# Designing a minibinder for DNA-invertase hin

A patch that mixes greasy and polar groups poses a chemical problem: a binder must cover the hydrocarbon while replacing any hydrogen bonds that the polar groups made with water. This site on DNA-invertase hin, from Bacillota, was such a patch, with leucines and isoleucines lying among hydroxyl groups, carboxylates and exposed backbone.

Target sequence, possibly a single domain of the protein: MSKIGYIRVSTEHQETARQQEIMCDYQVDRIFSEKLSGANTDRPQFRAMLDYVREGDTLYVESISRLGRSTKDLLNIIDTLTEKGVCLCQ

Starting binder, 92 residues: SSERRRYVIFIKELIERADPEIYKLIGDEIDEAIDKILAEKDKMSMTETVREFIRKVYKKIEKEKDPEEIDRYLMQLFEMLFDFANKIAEEQ

This is the structural model for those sequences.
Amino acid sequence: MSKIGYIRVSTEHQETARQQEIMCDYQVDRIFSEKLSGANTDRPQFRAMLDYVREGDTLYVESISRLGRSTKDLLNIIDTLTEKGVCLCQ
Amino acid sequence: SSERRRYVIFIKELIERADPEIYKLIGDEIDEAIDKILAEKDKMSMTETVREFIRKVYKKIEKEKDPEEIDRYLMQLFEMLFDFANKIAEEQ
């Protein structure tokens, strides 16, 4: 049973440090870091994270807006995590 | 005043301003979710309550209109409920 973090990394040192500090406070075992992209919606690290997580794992995010681009997208992600038995924590 | 009361008022005002018809549709669900979070004993149960609320509310709204029209407000509502659950868990 693992604690997994998903963050979006930017060139802004302060924002990146804040997200990493939050993951440290949760004591996550593995962090998947997505590079911040302007118009690009591709999320290879998010897909890798979804393939990695297993039943009993907990996914930590700083905000659910980091997961989904819309409420429809978020709902699909929540359904996927629920079916896998993965808990979502903000 | 309590953080609970401030949160409840703010959440309801946000949705009412965004769409009064949606407020009438889901206002009771918002109250129910907040009350359930307050009654729960750990963060995992509180988080699960928010997940079920999101699913129920989205399905309910979808029957009446395209949720995309108020997507920004819905995401804000969901984020605020997760934040509320986190704050309640920290008080314990």
């Amino acid at each position: 049973m693992s604690k997994i973090g998903y963050i979006r990394v930017s060139t802004e040192h302060q924002e990146t440090a804040r997200q990493q500090e939050i993951m440290c406070d949760y004591q996550v075992d593995r962090i998947f870091s997505e590079k911040l992209s302007g118009a690009n919606t591709d999320r290879p690290q998010f897909r890798a994270m979804l393939d990695y997580v297993r039943e009993g794992d907990t996914l930590y995010v700083e905000s659910i807006s980091r997961l989904g681009r819309s409420t429809k997208d978020l709902l699909n992600i929540i359904d996927t995590l629920t079916e896998k038995g993965v808990c979502l924590c903000q | 005043s309590s953080e609970r009361r401030r949160y409840v008022i703010f959440i309801k005002e946000l949705i009412e301003r965004a769409d009064p018809e949606i407020y009438k549709l889901i206002g009771d669900e918002i109250d129910e979710a907040i009350d359930k979070i307050l009654a729960e004993k750990d963060k995992m149960s509180m988080t699960e309550t928010v997940r079920e609320f999101i699913r129920k509310v989205y399905k309910k709204i979808e029957k009446e209109k395209d949720p995309e029209e108020i997507d920004r407000y819905l995401m804000q509502l969901f984020e605020m409920l997760f934040d509320f659950a986190n704050k309640i868990a920290e008080e314990q």

All structures and changes in binding described here were predicted by computation, not measured.

The binder began with helices 3 and 4 facing the target. Each candidate carried mutations in the binder and was compared with the parent sequence, meaning the best design up to that point.

## Glu48Ile

Glu48Ile, in helix 3, improved predicted binding. The glutamate had made no lasting contact, whereas isoleucine rested against target Thr82. Binder Met44 also reached target Thr82 and Gly85, although some nonpolar contacts elsewhere were lost. Threonine has a methyl group as well as a hydroxyl, so a hydrocarbon neighbour plausibly suited it. This candidate became the parent sequence.

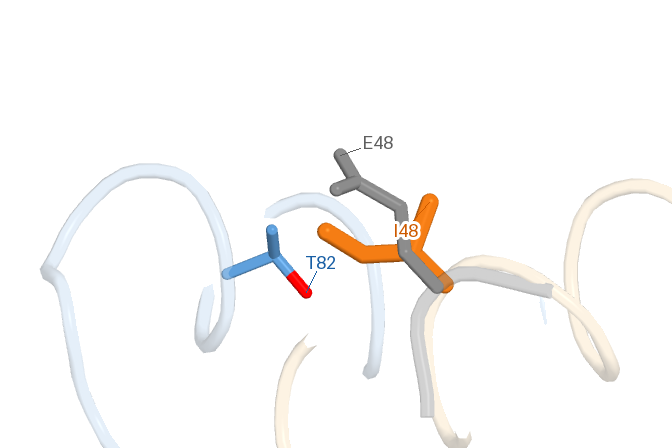
Glu48Ile beside target Thr82, with the old binder laid onto the new pose, the old side chain gray, the new one orange and the target blue. Here and below, any dashes link polar atoms that lie close in one sampled model; a bond that most other predictions lack is treated as absent in the text.

## Ser2Leu

With Ser2Leu, predicted binding was essentially unchanged. Neither residue at this helix 1 position engaged the target, so the added hydrocarbon presumably had nothing there to cover. The parent sequence stayed.

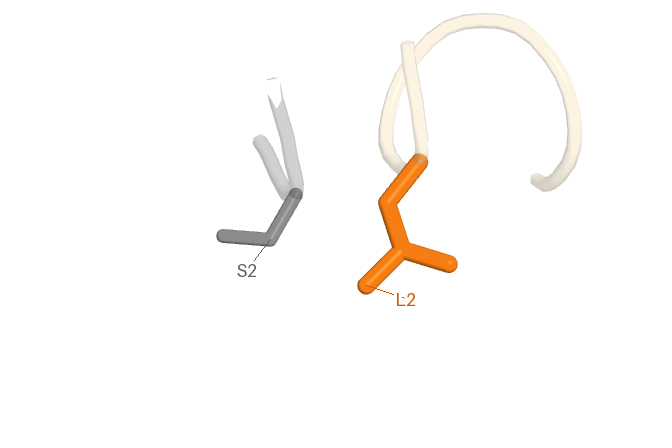
Ser2Leu, with no target residue near enough to be drawn.

## Ile48Tyr, Leu74Met, Phe78Tyr and Glu79Pro

Together, Ile48Tyr, Leu74Met, Phe78Tyr and Glu79Pro left predicted affinity about level and were not kept. Tyr48 preserved the contact with target Thr82. In helix 4, Met74 only grazed target Thr71, while Tyr78 hydrogen-bonded to it but gave up target Leu75 and Ile78. Pro79 lost the hydrogen bond to target Ser63 and made one through its backbone to target Gln90. Gains and losses may have cancelled.

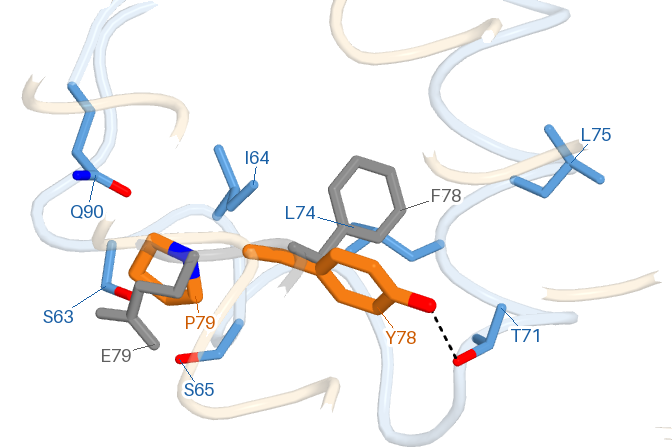
Phe78Tyr and Glu79Pro near target Ser63, Ile64, Thr71, Leu74, Leu75 and Gln90.

## Glu79Asp

The Glu79Asp candidate was predicted to bind far worse and was set aside. Glutamate had hydrogen-bonded to target Ser63 and leaned on target Ile64. Aspartate, one methylene shorter, kept the Ser63 bond and added bonds to the Ile64 backbone and target Gln90, but lost the nonpolar contact. That loss may have mattered, though the contacts hardly explained so large a drop. Extra hydrogen bonds did not guarantee a better prediction.

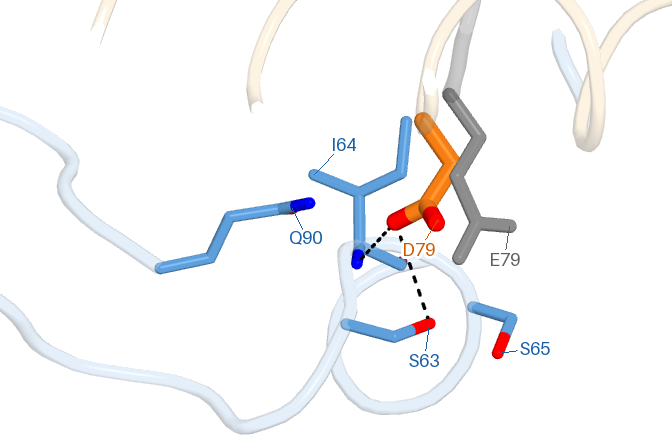
Glu79Asp with target Ser63, Ile64, Ser65 and Gln90.

## Ile54Leu

Predicted affinity was lower with Ile54Leu, in helix 3, so isoleucine stayed. Both isomers touched target Leu75, but contacts elsewhere shifted: binder Arg55, Phe78 and Phe82 lost target Leu75, Ile64 and Gln90, respectively, while others were gained. Moving the side chain's branch point may have altered how the helices sat together.

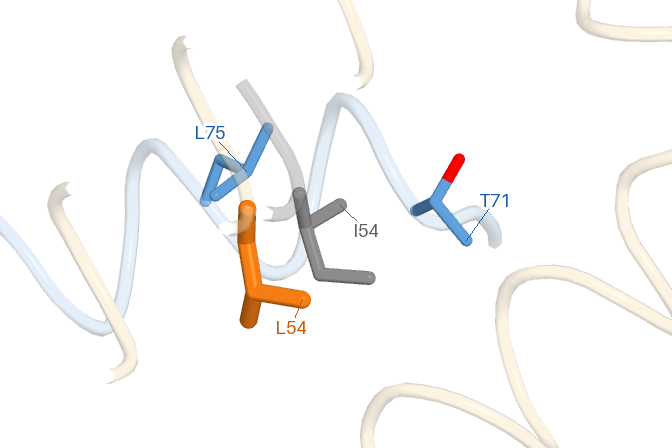
Ile54Leu beside target Thr71 and Leu75.

## Ile48His, Arg51Thr, Met75Ile and Phe82Ser

The combination of Ile48His, Arg51Thr, Met75Ile and Phe82Ser reduced predicted binding and was dropped. His48 left target Thr82. Thr51 still reached target Ile78 but lacked arginine's salt bridge to target Asp79. Ile75 retained target Ser70 and Leu74 while losing Ser65 and Thr71. Ser82 scarcely reached the target, where phenylalanine had covered target Ile64, Leu88, Cys89 and Gln90. Thinner coverage was a likely cause, but no single mutation could be blamed.

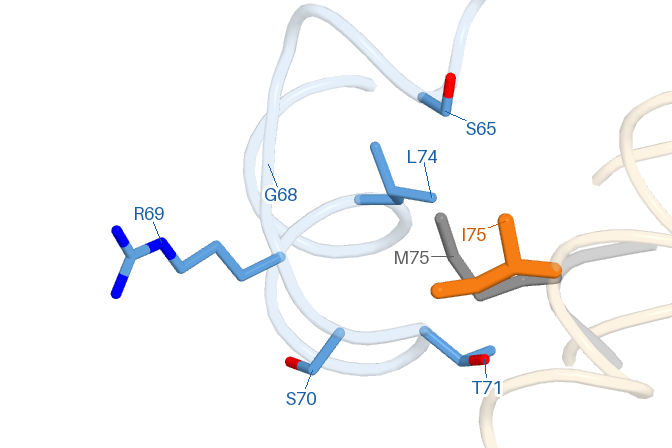
Met75Ile among target Ser65, Ser70, Thr71 and Leu74.

## Tyr58Phe

Removing a hydroxyl from helix 3 by Tyr58Phe lowered predicted affinity, and tyrosine was retained. The ring still met target Thr71 and now also target Lys72, while binder Phe78 traded target Ile64 and Leu75 for Thr71. The hydroxyl had shown no hydrogen bond to the target, so its value was unclear; an indirect effect on the neighbouring side chains was possible.

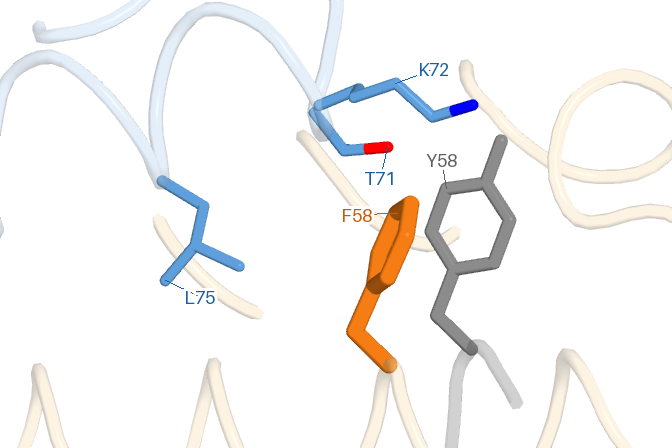
Tyr58Phe near target Thr71, Lys72 and Leu75.

## Asn86His

Asn86His, late in helix 4, made no appreciable difference to predicted binding. Asparagine had hydrogen-bonded to the backbone of target Gln90; histidine bonded to that of target Leu88 and lay against target Cys89. Both side chains can donate hydrogen bonds, and one arrangement apparently replaced the other. Asparagine remained.

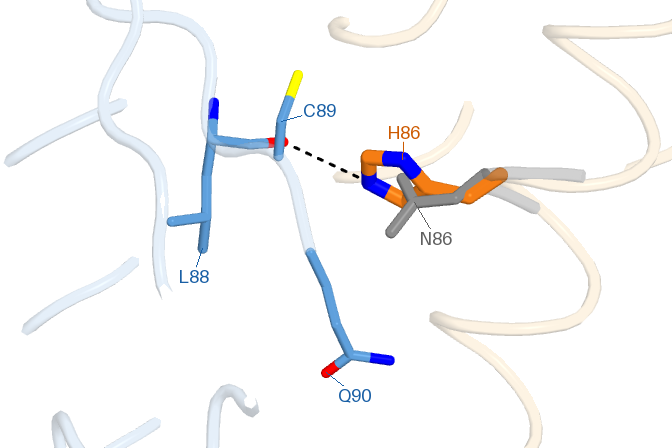
Asn86His alongside target Leu88, Cys89 and Gln90.

## Lys43Glu, Glu69Pro, Glu79Asp and Asp83Glu

Predicted binding was greatly reduced by Lys43Glu, Glu69Pro, Glu79Asp and Asp83Glu, and none was adopted. In helix 3, Glu43 lost lysine's contact with target Cys87. In helix 4, position 69 stayed off the interface, Asp79 held only a hydrogen bond to the backbone of target Ile64, and Glu83 lost the bond to target Gln90. Binder Met44 also left target Thr82, Gly85 and Val86. Glu79Asp alone had been very costly in this parent sequence, so it may have accounted for much of the decline.

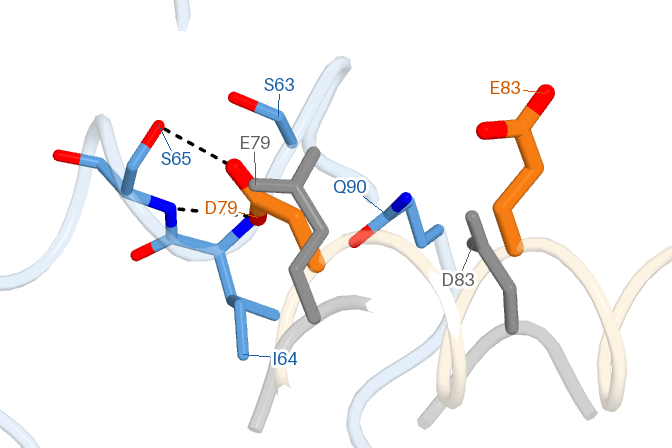
Glu79Asp and Asp83Glu facing target Ser63, Ile64, Ser65 and Gln90.

## Arg51Val, Arg55Asn, Met75Asn and Phe78Leu

A candidate with Arg51Val, Arg55Asn, Met75Asn and Phe78Leu was predicted to bind about as well as the parent sequence, which stayed. Val51 lost the salt bridge but still covered target Leu75 and Ile78, while Asn55 largely withdrew from Leu75. Asn75 exchanged methionine's nonpolar contacts for hydrogen bonds to target Thr71 and the target Arg69 backbone. Leu78 kept all of phenylalanine's partners. In this combination, at least, neither the salt bridge nor an aromatic ring at binder position 78 was essential.

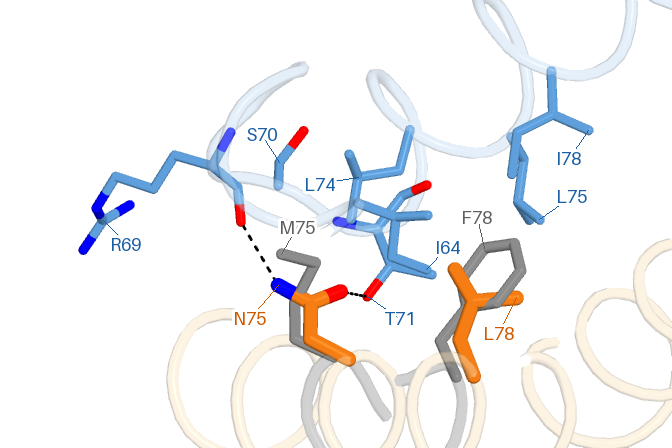
Met75Asn and Phe78Leu with target Ile64, Arg69, Thr71, Leu74, Leu75 and Ile78.

## Leu74Asn, Phe78Leu, Glu79Pro and Asp83Lys

Leu74Asn, Phe78Leu, Glu79Pro and Asp83Lys gave much lower predicted affinity and were discarded. Asn74 added a hydrogen bond to target Thr71, but Leu78 now touched only target Ile64, losing target Leu74, Leu75 and Ile78. Pro79 again lacked the bond to target Ser63, and Lys83 lost the one to target Gln90. Leu78 and Pro79 had each appeared in a neutral candidate, so the damage probably came from their combination or from the accompanying mutations.

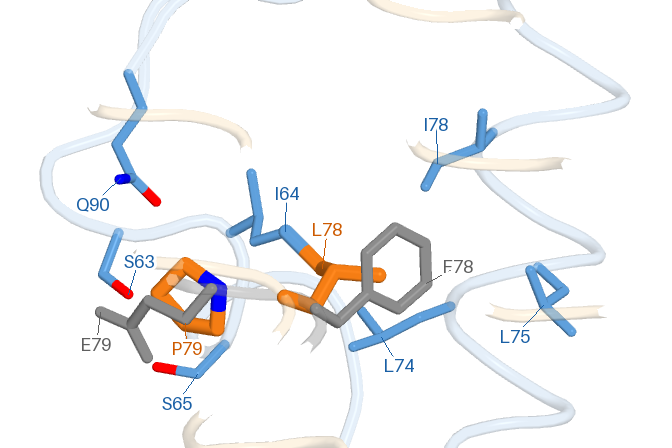
Phe78Leu and Glu79Pro near target Ser63, Ile64, Leu74, Leu75, Ile78 and Gln90.

## Met75Arg, Phe78Met, Glu79Asp and Asp83Arg

With Met75Arg, Phe78Met, Glu79Asp and Asp83Arg, predicted binding was improved, and this candidate became the parent sequence. Arg75 lay along target Ser70, Thr71 and Leu74, much as methionine had; arginine's long stem can serve as hydrocarbon. Met78 covered target Leu74 and Leu75, while binder Phe82 gained target Ile78 and left Leu88 and Gln90. Asp79 hydrogen-bonded to target Ser63 and Gln90 and this time stayed against target Ile64. Arg83 bonded to the backbone of target Glu62 and rested on Gln90.

Glu79Asp had been strongly disfavored alone. Replacing nearby binder Asp83 with arginine may have relieved repulsion between carboxylates, but the gain could be credited only to the whole set.

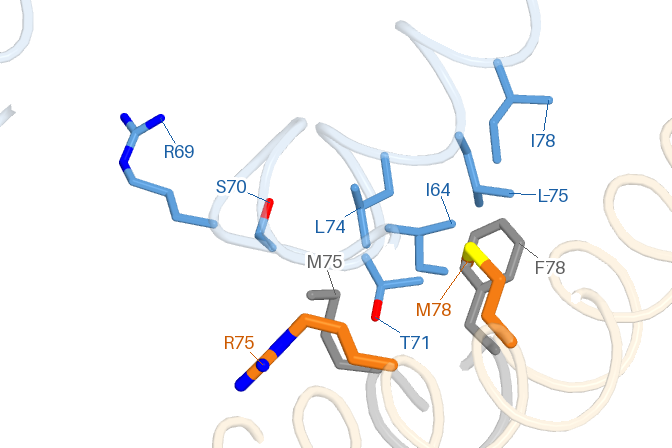
Met75Arg and Phe78Met against target Ser70, Thr71, Leu74, Leu75 and Ile78.

## Lys43Arg

Predicted affinity held steady with Lys43Arg. Lysine's hydrogen bond to the backbone of target Leu88 gave way to a contact with target Cys89, and binder Phe82 regained target Leu88. Either long, basic side chain seemed acceptable beside this strand, and lysine was kept.

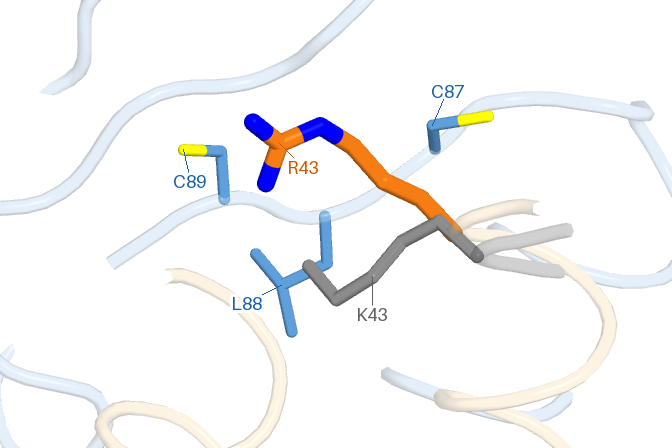
Lys43Arg beside target Cys87, Leu88 and Cys89.

## Arg75Tyr

Arg75Tyr sharply reduced predicted binding, so arginine stayed. Tyrosine formed hydrogen bonds to the backbone of target Gly68, Arg69 and Ser70, but lost target Thr71. Elsewhere, binder Asp79 lost its bond to target Ser63, and binder Arg51 left target Leu75. The bulky, rigid ring may have fitted the loop at the expense of the wider interface.

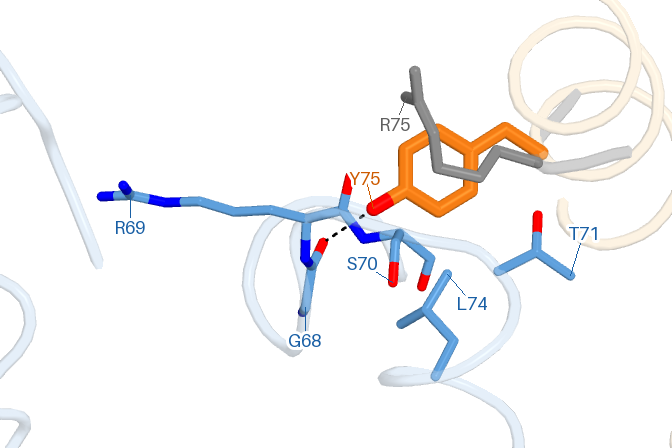
Arg75Tyr with target Gly68, Arg69, Ser70, Thr71 and Leu74.

## Ile48Arg, Arg51Tyr, Tyr58His and Phe82Leu

The set of Ile48Arg, Arg51Tyr, Tyr58His and Phe82Leu was predicted to bind worse and was not carried forward. Arg48 lost target Thr82, and binder Met44 lost target Thr82, Gly85 and Cys87. Tyr51 kept target Ile78 but neither target Leu75 nor the salt bridge. His58 touched target Thr71 and Lys72, while Leu82 traded target Ile78 for Gln90. As in the His48 candidate, lower predicted affinity accompanied an uncovered Thr82, though the cause was not isolated.

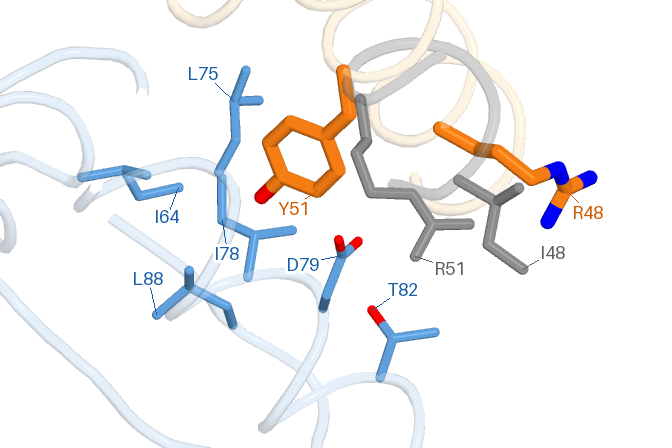
Arg51Tyr and Ile48Arg facing target Leu75, Ile78, Asp79 and Thr82.

## Asp66Glu, Gln76Asn, Asp79Asn and Ile88Val

Asp66Glu, Gln76Asn, Asp79Asn and Ile88Val left predicted binding about the same and were not adopted. Binder position 66, in a loop, and positions 76 and 88, in helix 4, made no lasting target contact before or after. Asn79 lost the bond to target Ser63 but gained one to the backbone of target Ile64, which it still leaned on. A negative charge at binder position 79 therefore seemed dispensable in this setting.

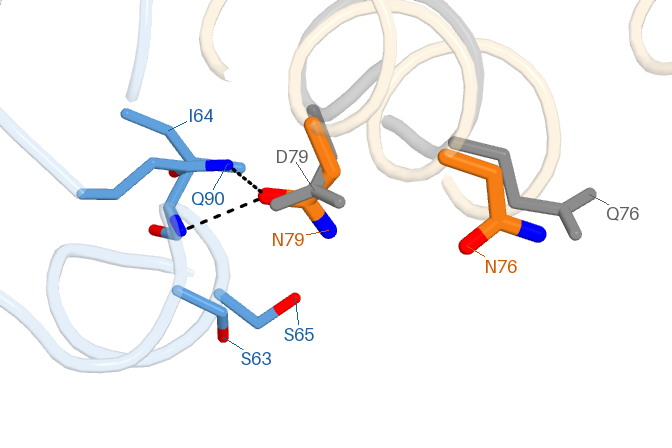
Asp79Asn and Gln76Asn near target Ser63, Ile64, Ser65 and Gln90.

## The final design and what this target wants

The best design carried Glu48Ile, Met75Arg, Phe78Met, Glu79Asp and Asp83Arg. It was predicted to bind far better than the starting binder, and its interface was modelled with confidence.

Final sequence: SSERRRYVIFIKELIERADPEIYKLIGDEIDEAIDKILAEKDKMSMTITVREFIRKVYKKIEKEKDPEEIDRYLRQLMDMLFRFANKIAEEQ

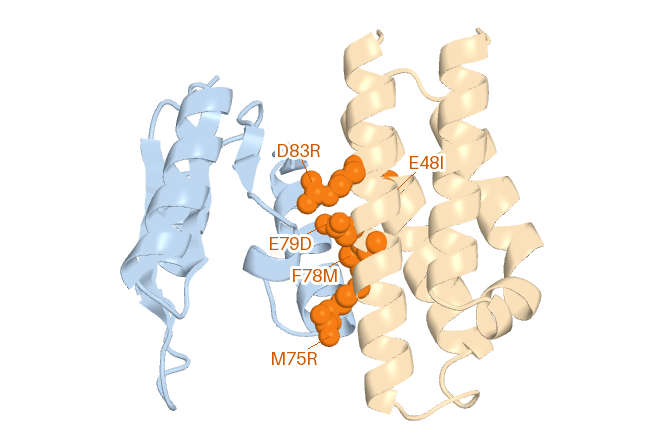
The final complex, with the target pale blue, the binder pale orange and the side chains that differ from the start as orange spheres.

The predictions favored nonpolar coverage of the target's helical face. Binder Ile48 and Met44 covered target Thr82, binder Ile54 and Met78 met target Leu75, and a large hydrophobic residue, binder Phe82, spanned target Ile64 and Ile78. Binder Tyr58 was preferred to phenylalanine beside target Thr71, and binder Ile54 to leucine. Binder Arg51 and Arg55 paired with target Asp79, although a candidate lacking both fared about as well as its parent sequence.

Around the target's loops, the predictions favored side chains able to combine close fit with hydrogen bonding. Binder Asp71, never varied, bonded to target Thr71, and flexible Arg75 lay beside it. Binder Asp79 and Arg83 engaged target Ser63, Gln90 and the Glu62 backbone, while binder positions 43 and 86 tolerated alternative hydrogen-bond donors.

The predictions argued against tyrosine at binder position 75, against Glu79Asp without its accompanying mutations, and against combinations that uncovered target Thr82. They favored judging neighbouring residues together, since new hydrogen bonds alone were a poor guide to predicted affinity.